A phenylalanine on a helix, set among leucines, an alanine and several charged side chains, marks the binding site on this target, a HigB family toxin of a type II toxin-antitoxin system from the Cyanobacteriota/Melainabacteria group. The binder is a 124-residue nanobody. All structures and binding effects here are computed, and no design has been made or measured.

Target: MEIINETELHSFAKKHSNARKALANWFDITSAAAWKSFAEVRETFRSADYVKQQVVFDIGGNNIRLISSIDCAAQRVYVLEVMTHADYDRWKA

Starting nanobody: QVQLVESGGGLVQAGGSLTLSCVASGRTFDILAMGWFRQAPGKEREFVAAIRWPSGITNYADSVKGRFTISRDDAKNTVYLQMNSLKPEETAVYYCAALTEIRRATKLEYYDYWGQGTQVTVSS

This is the structural model for those sequences.
Amino acid sequence: MEIINETELHSFAKKHSNARKALANWFDITSAAAWKSFAEVRETFRSADYVKQQVVFDIGGNNIRLISSIDCAAQRVYVLEVMTHADYDRWKA
Amino acid sequence: QVQLVESGGGLVQAGGSLTLSCVASGRTFDILAMGWFRQAPGKEREFVAAIRWPSGITNYADSVKGRFTISRDDAKNTVYLQMNSLKPEETAVYYCAALTEIRRATKLEYYDYWGQGTQVTVSS
């Protein structure tokens, strides 16, 4: 997949140094993937959730939420937001 | 700060093999990828291969796929480039580089730290 707006990842990792390796791992695995559907996303990341037509990844042992839009036809993943679990609970509500 | 030291360059016959090494020191925990780039005389520096941390995912330039293998030894903070079936056009200075941001490992402008380079000469 081509990852768009990867700047959100390194900005969050600068503020939260303990998230850096987990986000790098997500970036690497996603970059190497060729997902055709949300079912394949869930095969790669079992905790991934589909909310409000967006894919939400649970990263760093439930500490981080990465909100994305995935275009399987274009083979693109758009990083929309990266936030703490607490911030995500407020966003979802 | 990250310091990178390449070794293993030299003269080899066409069709031969050579292994390059790069030892990282300093703040090695910050490294998210290490890569090899090369610069032939009169040409721009170009991507050869990279390996990522923690995933271990590798990338290769199309021109070297199937002949070159990048690997790592985490205990030694070292990456290796095994170069097989070498061609005269692969004569270049080979540079080790380290990436500390969450970026694609194939773009030289994203790499923060560079080694001094090691000369590889492939004779016909």
């Amino acid at each position: 997949m081509e990852i768009i707006n990867e700047t959100e990842l390194h900005s969050f990792a600068k503020k939260h140094s303990n998230a850096r390796k987990a986000l790098a791992n997500w970036f690497d695995i996603t970059s190497a993937a060729a997902w055709k559907s949300f079912a394949e996303v869930r095969e790669t990341f079992r905790s991934a959730d589909y909310v409000k037509q967006q894919v939400v990844f649970d990263i760093g042992g439930n500490n981080i939420r990465l909100i994305s839009s995935i275009d399987c036809a274009a083979q693109r993943v758009y990083v929309l937001e990266v936030m703490t679990h607490a911030d995500y609970d407020r966003w979802k509500a | 700060q990250v310091q990178l030291v390449e070794s293993g360059g030299g003269l080899v016959q066409a069709g031969g093999s050579l292994t390059l090494s790069c030892v990282a020191s300093g703040r090695t925990f910050d490294i998210l990828a290490m890569g090899w780039f090369r610069q032939a005389p009169g040409k721009e520096r170009e991507f050869v291969a990279a390996i990522r941390w923690p995933s271990g995912i590798t990338n290769y330039a199309d021109s070297v796929k199937g002949r070159f293998t990048i690997s790592r030894d985490d205990a030694k903070n070292t990456v290796y480039l095994q170069m097989n079936s070498l061609k005269p056009e692969e004569t270049a200075v080979y540079y080790c580089a380290a990436l500390t941001e969450i970026r694609r490992a194939t773009k030289l402008e994203y790499y923060d730290y560079w080694g001094q380079g090691t000369q590889v000469t492939v004779s016909s």

Numbering is sequential along each chain. The phenylalanine is target F27, which nanobody I102 in CDR3 contacts together with L9, H10, L23 and A24. CDR1 meets target R20, K21 and A24, and CDR2 meets N25 and D28. Replacements are always in the nanobody, and each design is compared with the parent sequence, the best one up to that point.

## Design 1

I57T/R103S makes predicted binding far weaker. In the parent sequence, I57 in CDR2 rests against target D28, while R103 in CDR3 only grazes E6, T7, H10 and F27. The variant yields no reliable model of the complex, so neither replacement can be singled out.

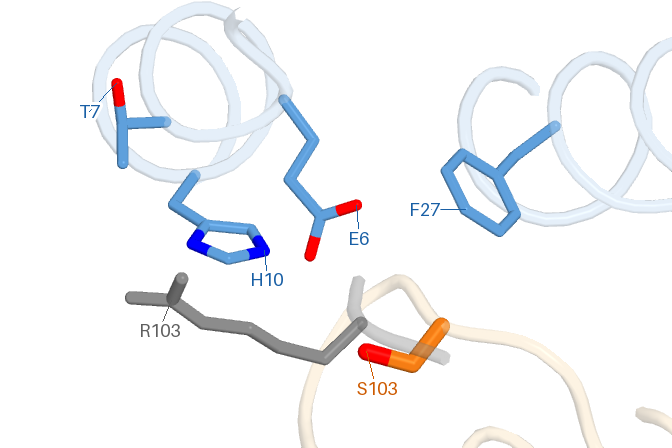
R103S near target E6, T7, H10 and F27, with the old side chain gray, the new one orange and the target blue. These views use one predicted model apiece and draw its polar contacts as dashes; the discussion ignores those that don't recur across predictions.

## Design 2

R52N/R103G is predicted to be beneficial and becomes the parent sequence. N52 in CDR2 still lies against target D28 but gives up the arginine's salt bridge, and G103 only brushes E6 and F27. Nanobody R104 gains contact with F27 and Y110 hydrogen-bonds to E6, while I31 and L32 lose contacts with K21. Glycine may let CDR3 settle closer, though the two effects are not separated.

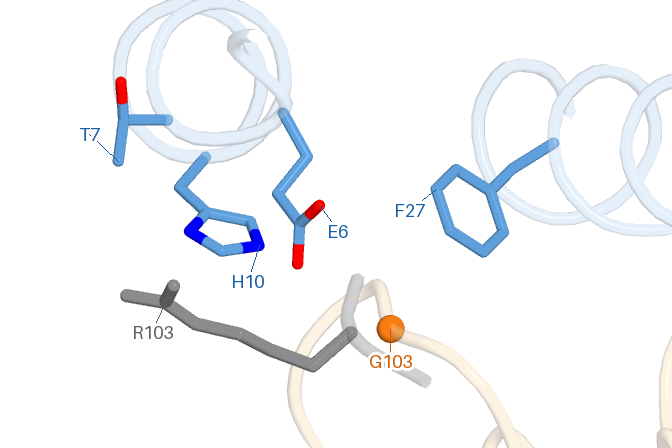
R103G with target E6, T7, H10 and F27.

## Design 3

With L32Q/R104M, predicted affinity is far lower. L32 in CDR1 had covered target R20 and A24, and R104 had leaned on F27. No dependable pose emerges, and losing either contact could be responsible.

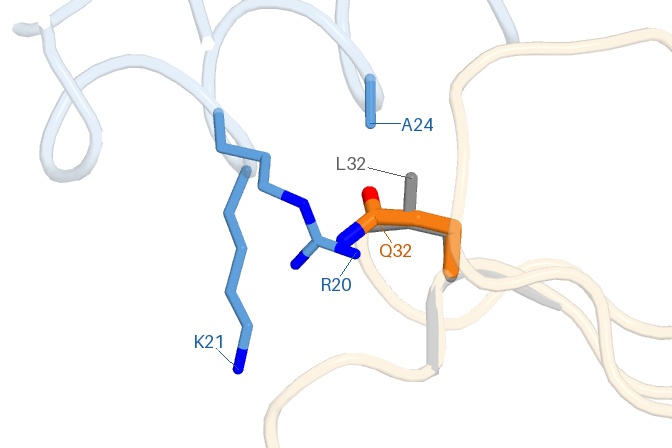
L32Q laid onto the parent's pose, with target R20, K21 and A24.

## Design 4

G103L is predicted to be neutral and is not kept. Like glycine, leucine only skims target E6 and F27, and now also H10. Nanobody E101 gains contact with H10 and R104 hydrogen-bonds to the M1 backbone, but Y110 leaves E6, so gains and losses may cancel.

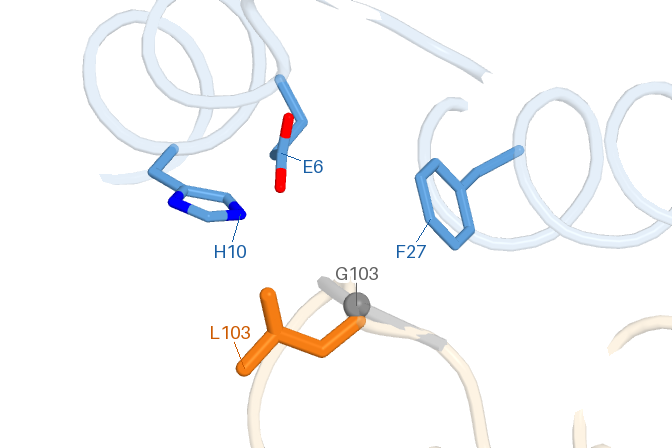
G103L with target E6, H10 and F27.

## Design 5

D30G underperforms in silico. This CDR1 position keeps its backbone hydrogen bond to target R20, so the contacts do not explain the loss. Removing a negative charge near R20 and K21 is a possible cause.

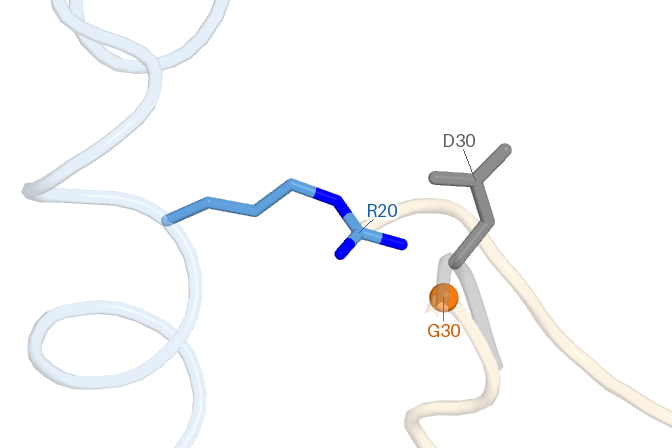
D30G with target R20.

## Design 6

F29T leaves predicted binding about the same, and the parent sequence stands. The CDR1 phenylalanine lay against target K21, whereas threonine hardly reaches R20 or K21. Nanobody R104 gains a hydrogen bond to the M1 backbone. The ring appears dispensable.

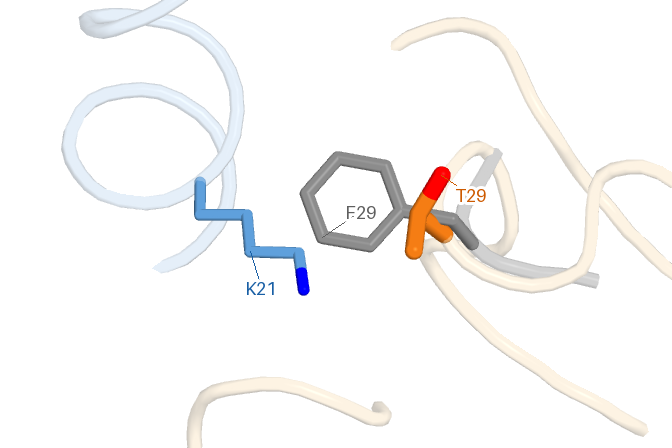
F29T with target K21.

## Design 7

Predicted binding is stronger with Y110R, which is carried forward. In CDR3, the tyrosine's hydrogen bond and packing with target E6 give way to a salt bridge, a natural match for a carboxylate. Nanobody E101 also gains a hydrogen bond and packing with H10, and R104 bonds to the M1 backbone, so the benefit may extend along the loop.

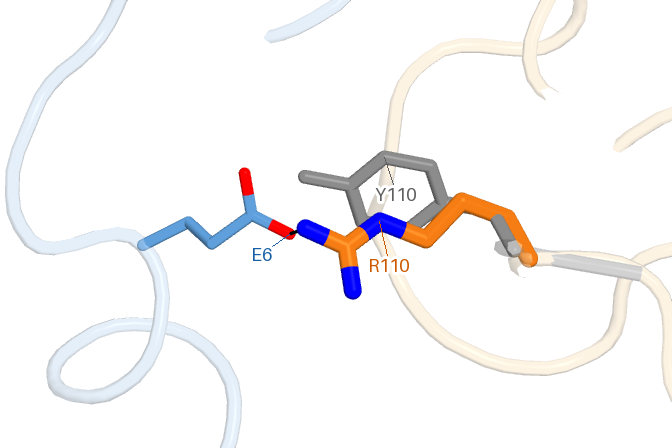
Y110R with target E6.

## Design 8

I102Y/G103F is predicted to be strongly deleterious. I102 had filled the nonpolar patch of target L9, L23, A24 and F27, with a backbone hydrogen bond to H10. Y102 contacts only H10, and F103 takes over the patch. This apparent shift of the loop comes with loss of the E101 hydrogen bond to H10 and the R110 salt bridge to E6, suggesting that covering the patch is not enough.

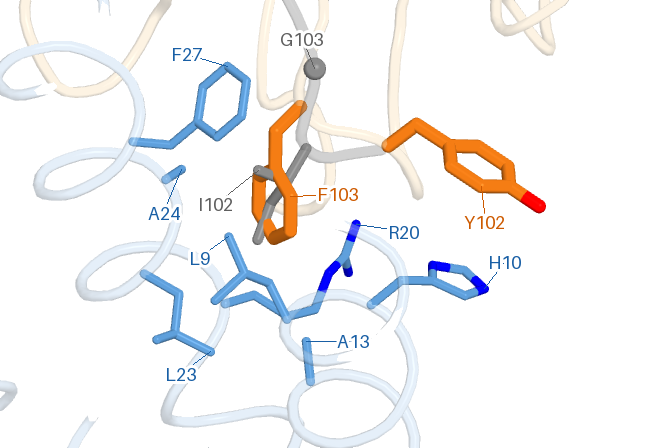
I102Y/G103F with target L9, H10, A13, R20, L23, A24 and F27.

## Design 9

W53L outperforms the parent sequence in silico and is retained. Neither residue at this CDR2 position makes a lasting contact with the target, so the interface offers no direct explanation. An effect on loop shape is possible.

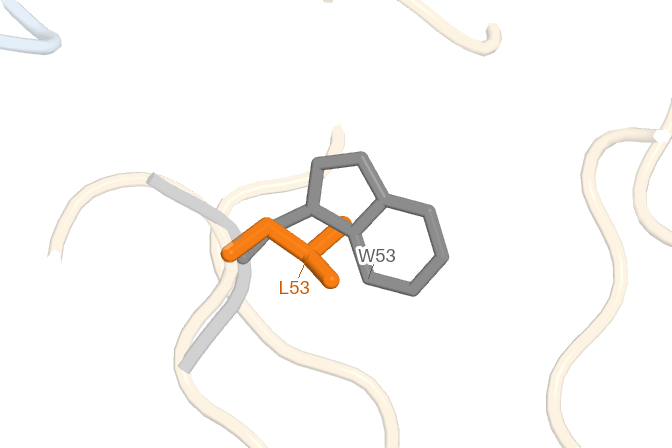
W53L, with no target residue close enough to be drawn.

## Design 10

Predicted affinity is lower for G103F/R110Y. F103 lies against target E6 and H10, adding contact that glycine lacked, but Y110 does not engage the target and the E6 salt bridge disappears. Nanobody E101 also loses its hydrogen bond to H10. Reversing design 7 plausibly contributes, and the phenylalanine's own effect is unresolved.

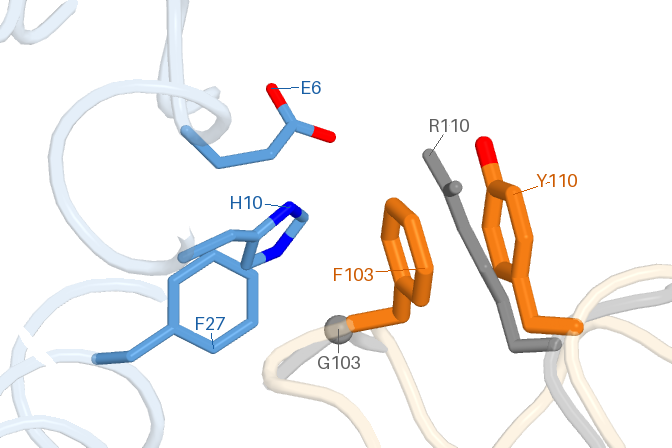
G103F/R110Y with target E6, H10 and F27.

## Design 11

D30Y weakens predicted binding. Tyrosine keeps the backbone hydrogen bond to target R20 and adds packing there, while nanobody P54 gains contact with K21. As with D30G, the lost negative charge may matter, and extra contact does not compensate.

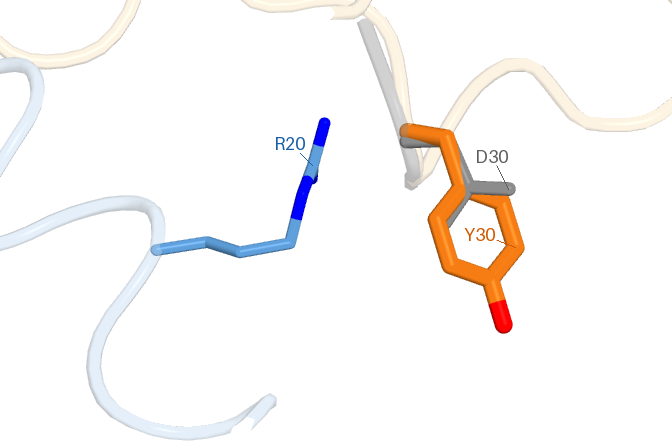
D30Y with target R20.

## Design 12

N52D greatly underperforms in silico. Asparagine sat against target D28, and with aspartate no trustworthy pose is found. The two side chains are nearly the same size, which points to repulsion between carboxylates.

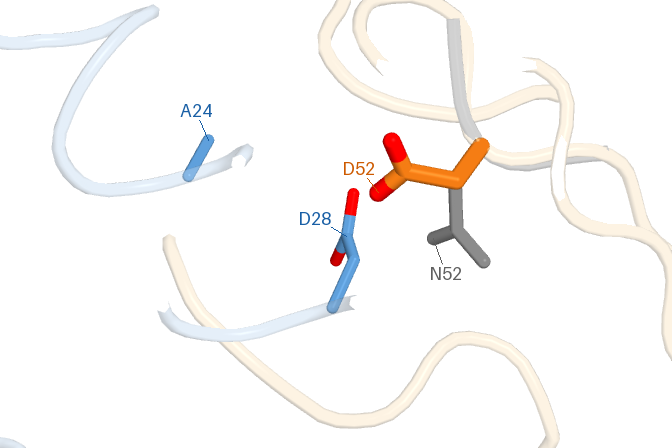
N52D laid onto the parent's pose, with target A24 and D28.

## Design 13

E101Y is predicted to be deleterious. The CDR3 glutamate both hydrogen-bonded to target H10 and lay against it, whereas tyrosine holds no stable contact. A flexible hydrogen-bond acceptor seems to suit this histidine better than a bulky ring.

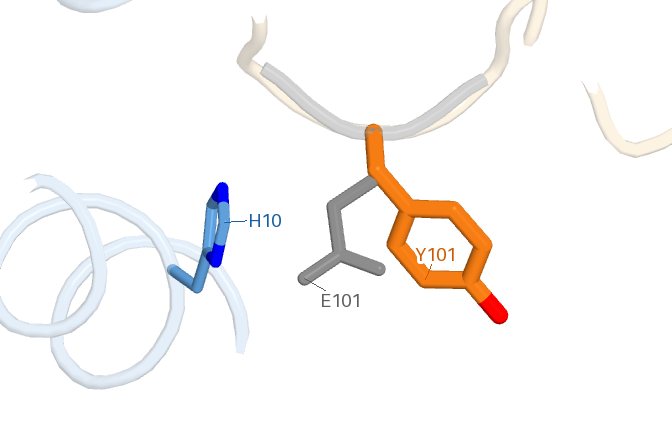
E101Y with target H10.

## Design 14

With F29S, predicted affinity is essentially unchanged, and the replacement is not adopted. Serine loses the packing and backbone hydrogen bond with target K21 and only grazes R20 and K21, while nanobody I57 gains contact with A32. This agrees with F29T in suggesting a tolerant position.

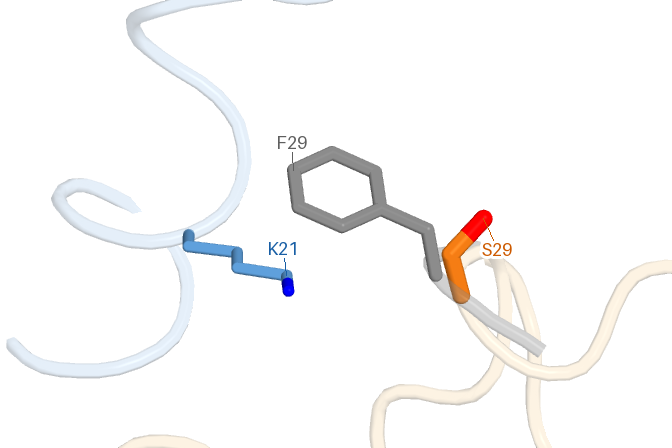
F29S with target K21.

## Design 15

S55D makes predicted binding much weaker. The CDR2 serine hydrogen-bonded to target D28 and sat against it. Aspartate bonds to N25 instead and places its negative charge close to D28, and nanobody P54 loses contact with N25. As with N52D, charge repulsion is the likely cause.

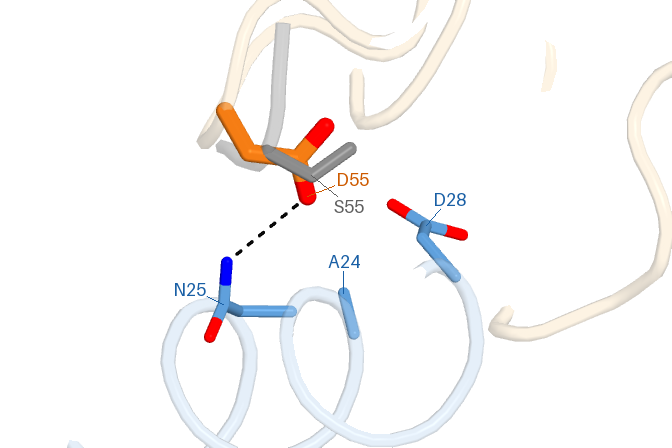
S55D with target A24, N25 and D28.

## Design 16

Predicted affinity falls with N52Y. Tyrosine contacts target D28 as asparagine did, and nanobody I57 gains contact with A32. The contacts do not account for the decline, although a large ring may fit less well here.

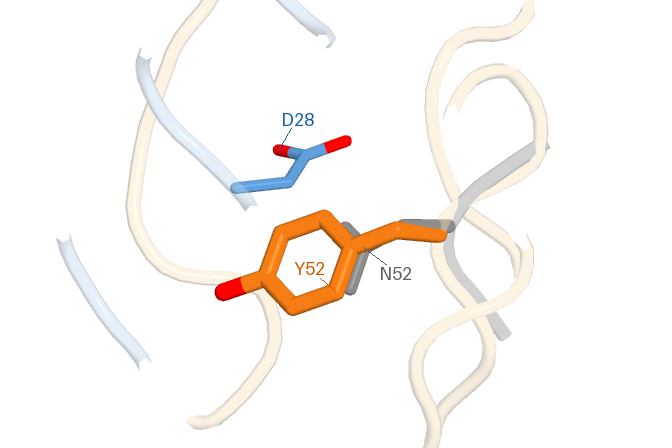
N52Y with target D28.

## Design 17

I57Q/R110N is predicted to be highly deleterious. I57 lay against target D28 and I29, but glutamine only skims these and A32. N110, short and uncharged, loses the E6 salt bridge. Nanobody E101 leaves H10, while P54 gains contact with K21. Both CDR2 and CDR3 lose contacts, so either replacement may contribute.

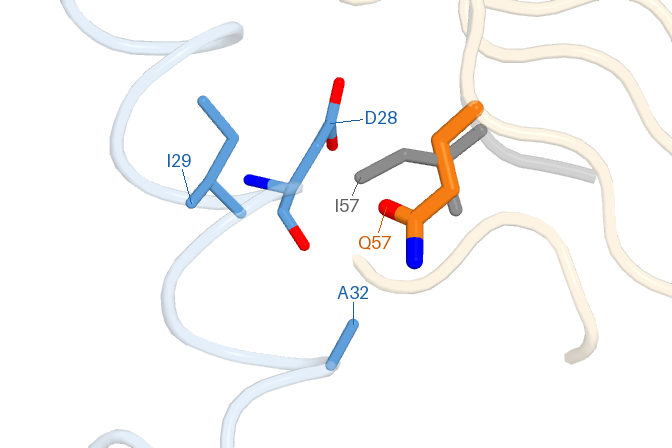
I57Q with target D28, I29 and A32.

## Design 18

Predicted binding is far weaker with L32R. Leucine covered target R20 and A24, and the variant has no reliable pose. Arginine probably fails because it brings a long, positive side chain to a nonpolar contact beside R20 and K21.

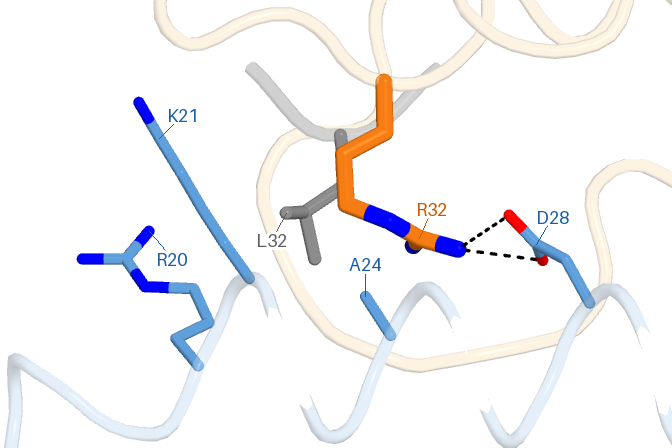
L32R laid onto the parent's pose, with target R20, K21, A24 and D28.

## Design 19

I102V underperforms the parent sequence in silico. Valine keeps the backbone hydrogen bond to target H10 and the packing on L23, A24 and F27, but no longer reaches L9. Nanobody L32 and P54 gain contact with K21, yet this apparently does not offset being one carbon shorter.

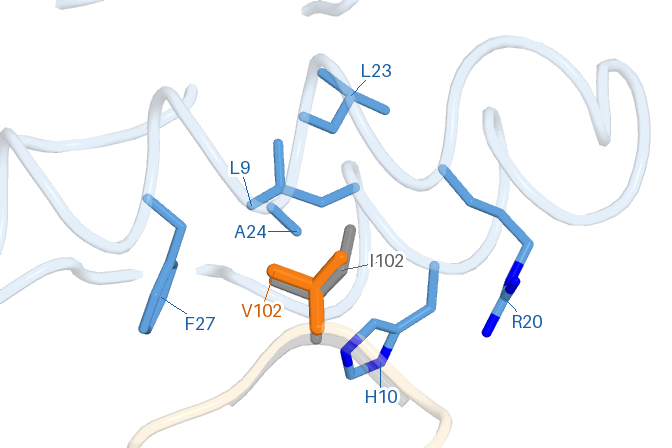
I102V with target L9, H10, R20, L23, A24 and F27.

## The best design

Design 9, carrying R52N/W53L/R103G/Y110R, is the best overall. Its predicted binding is far stronger than that of the starting nanobody, and its interface is modelled with confidence.

Final nanobody: QVQLVESGGGLVQAGGSLTLSCVASGRTFDILAMGWFRQAPGKEREFVAAINLPSGITNYADSVKGRFTISRDDAKNTVYLQMNSLKPEETAVYYCAALTEIGRATKLERYDYWGQGTQVTVSS

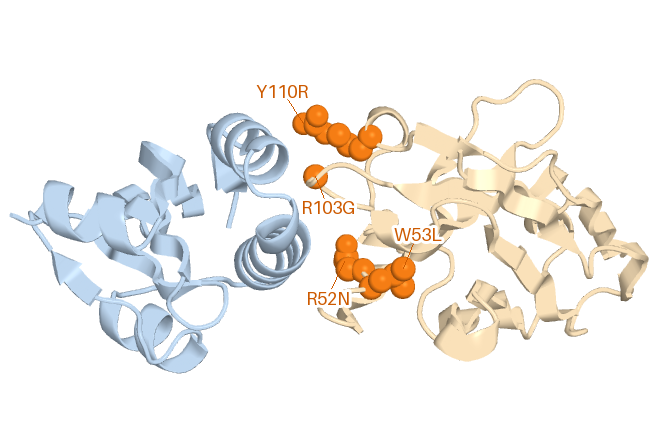
The final complex, with the target pale blue, the nanobody pale orange and side chains that differ from the start as orange spheres.

## What the predictions favor

The predictions favor an aliphatic side chain at nanobody position 102 that spans target L9, L23, A24 and F27, with isoleucine preferred to valine. Around it, they favor arginine at 110 to pair with target E6 and glutamate at 101 to hydrogen-bond with H10. Nanobody R104 adds contacts with F27 and the M1 backbone, though it is never replaced alone.

Beside target D28, the preference is for small, neutral polar residues, N52 and S55, with I57 packing alongside. Facing target R20 and A24, it is for nonpolar L32 and acidic D30. Leucine is favored over tryptophan at 53 without any direct contact. Position 29 tolerates small polar residues, and 103 accepts leucine as well as glycine.

The changes to avoid, by these predictions, are a negative charge next to target D28, arginine at nanobody position 32, tyrosine at 30, 52 or 101, and paired aromatics at 102 and 103.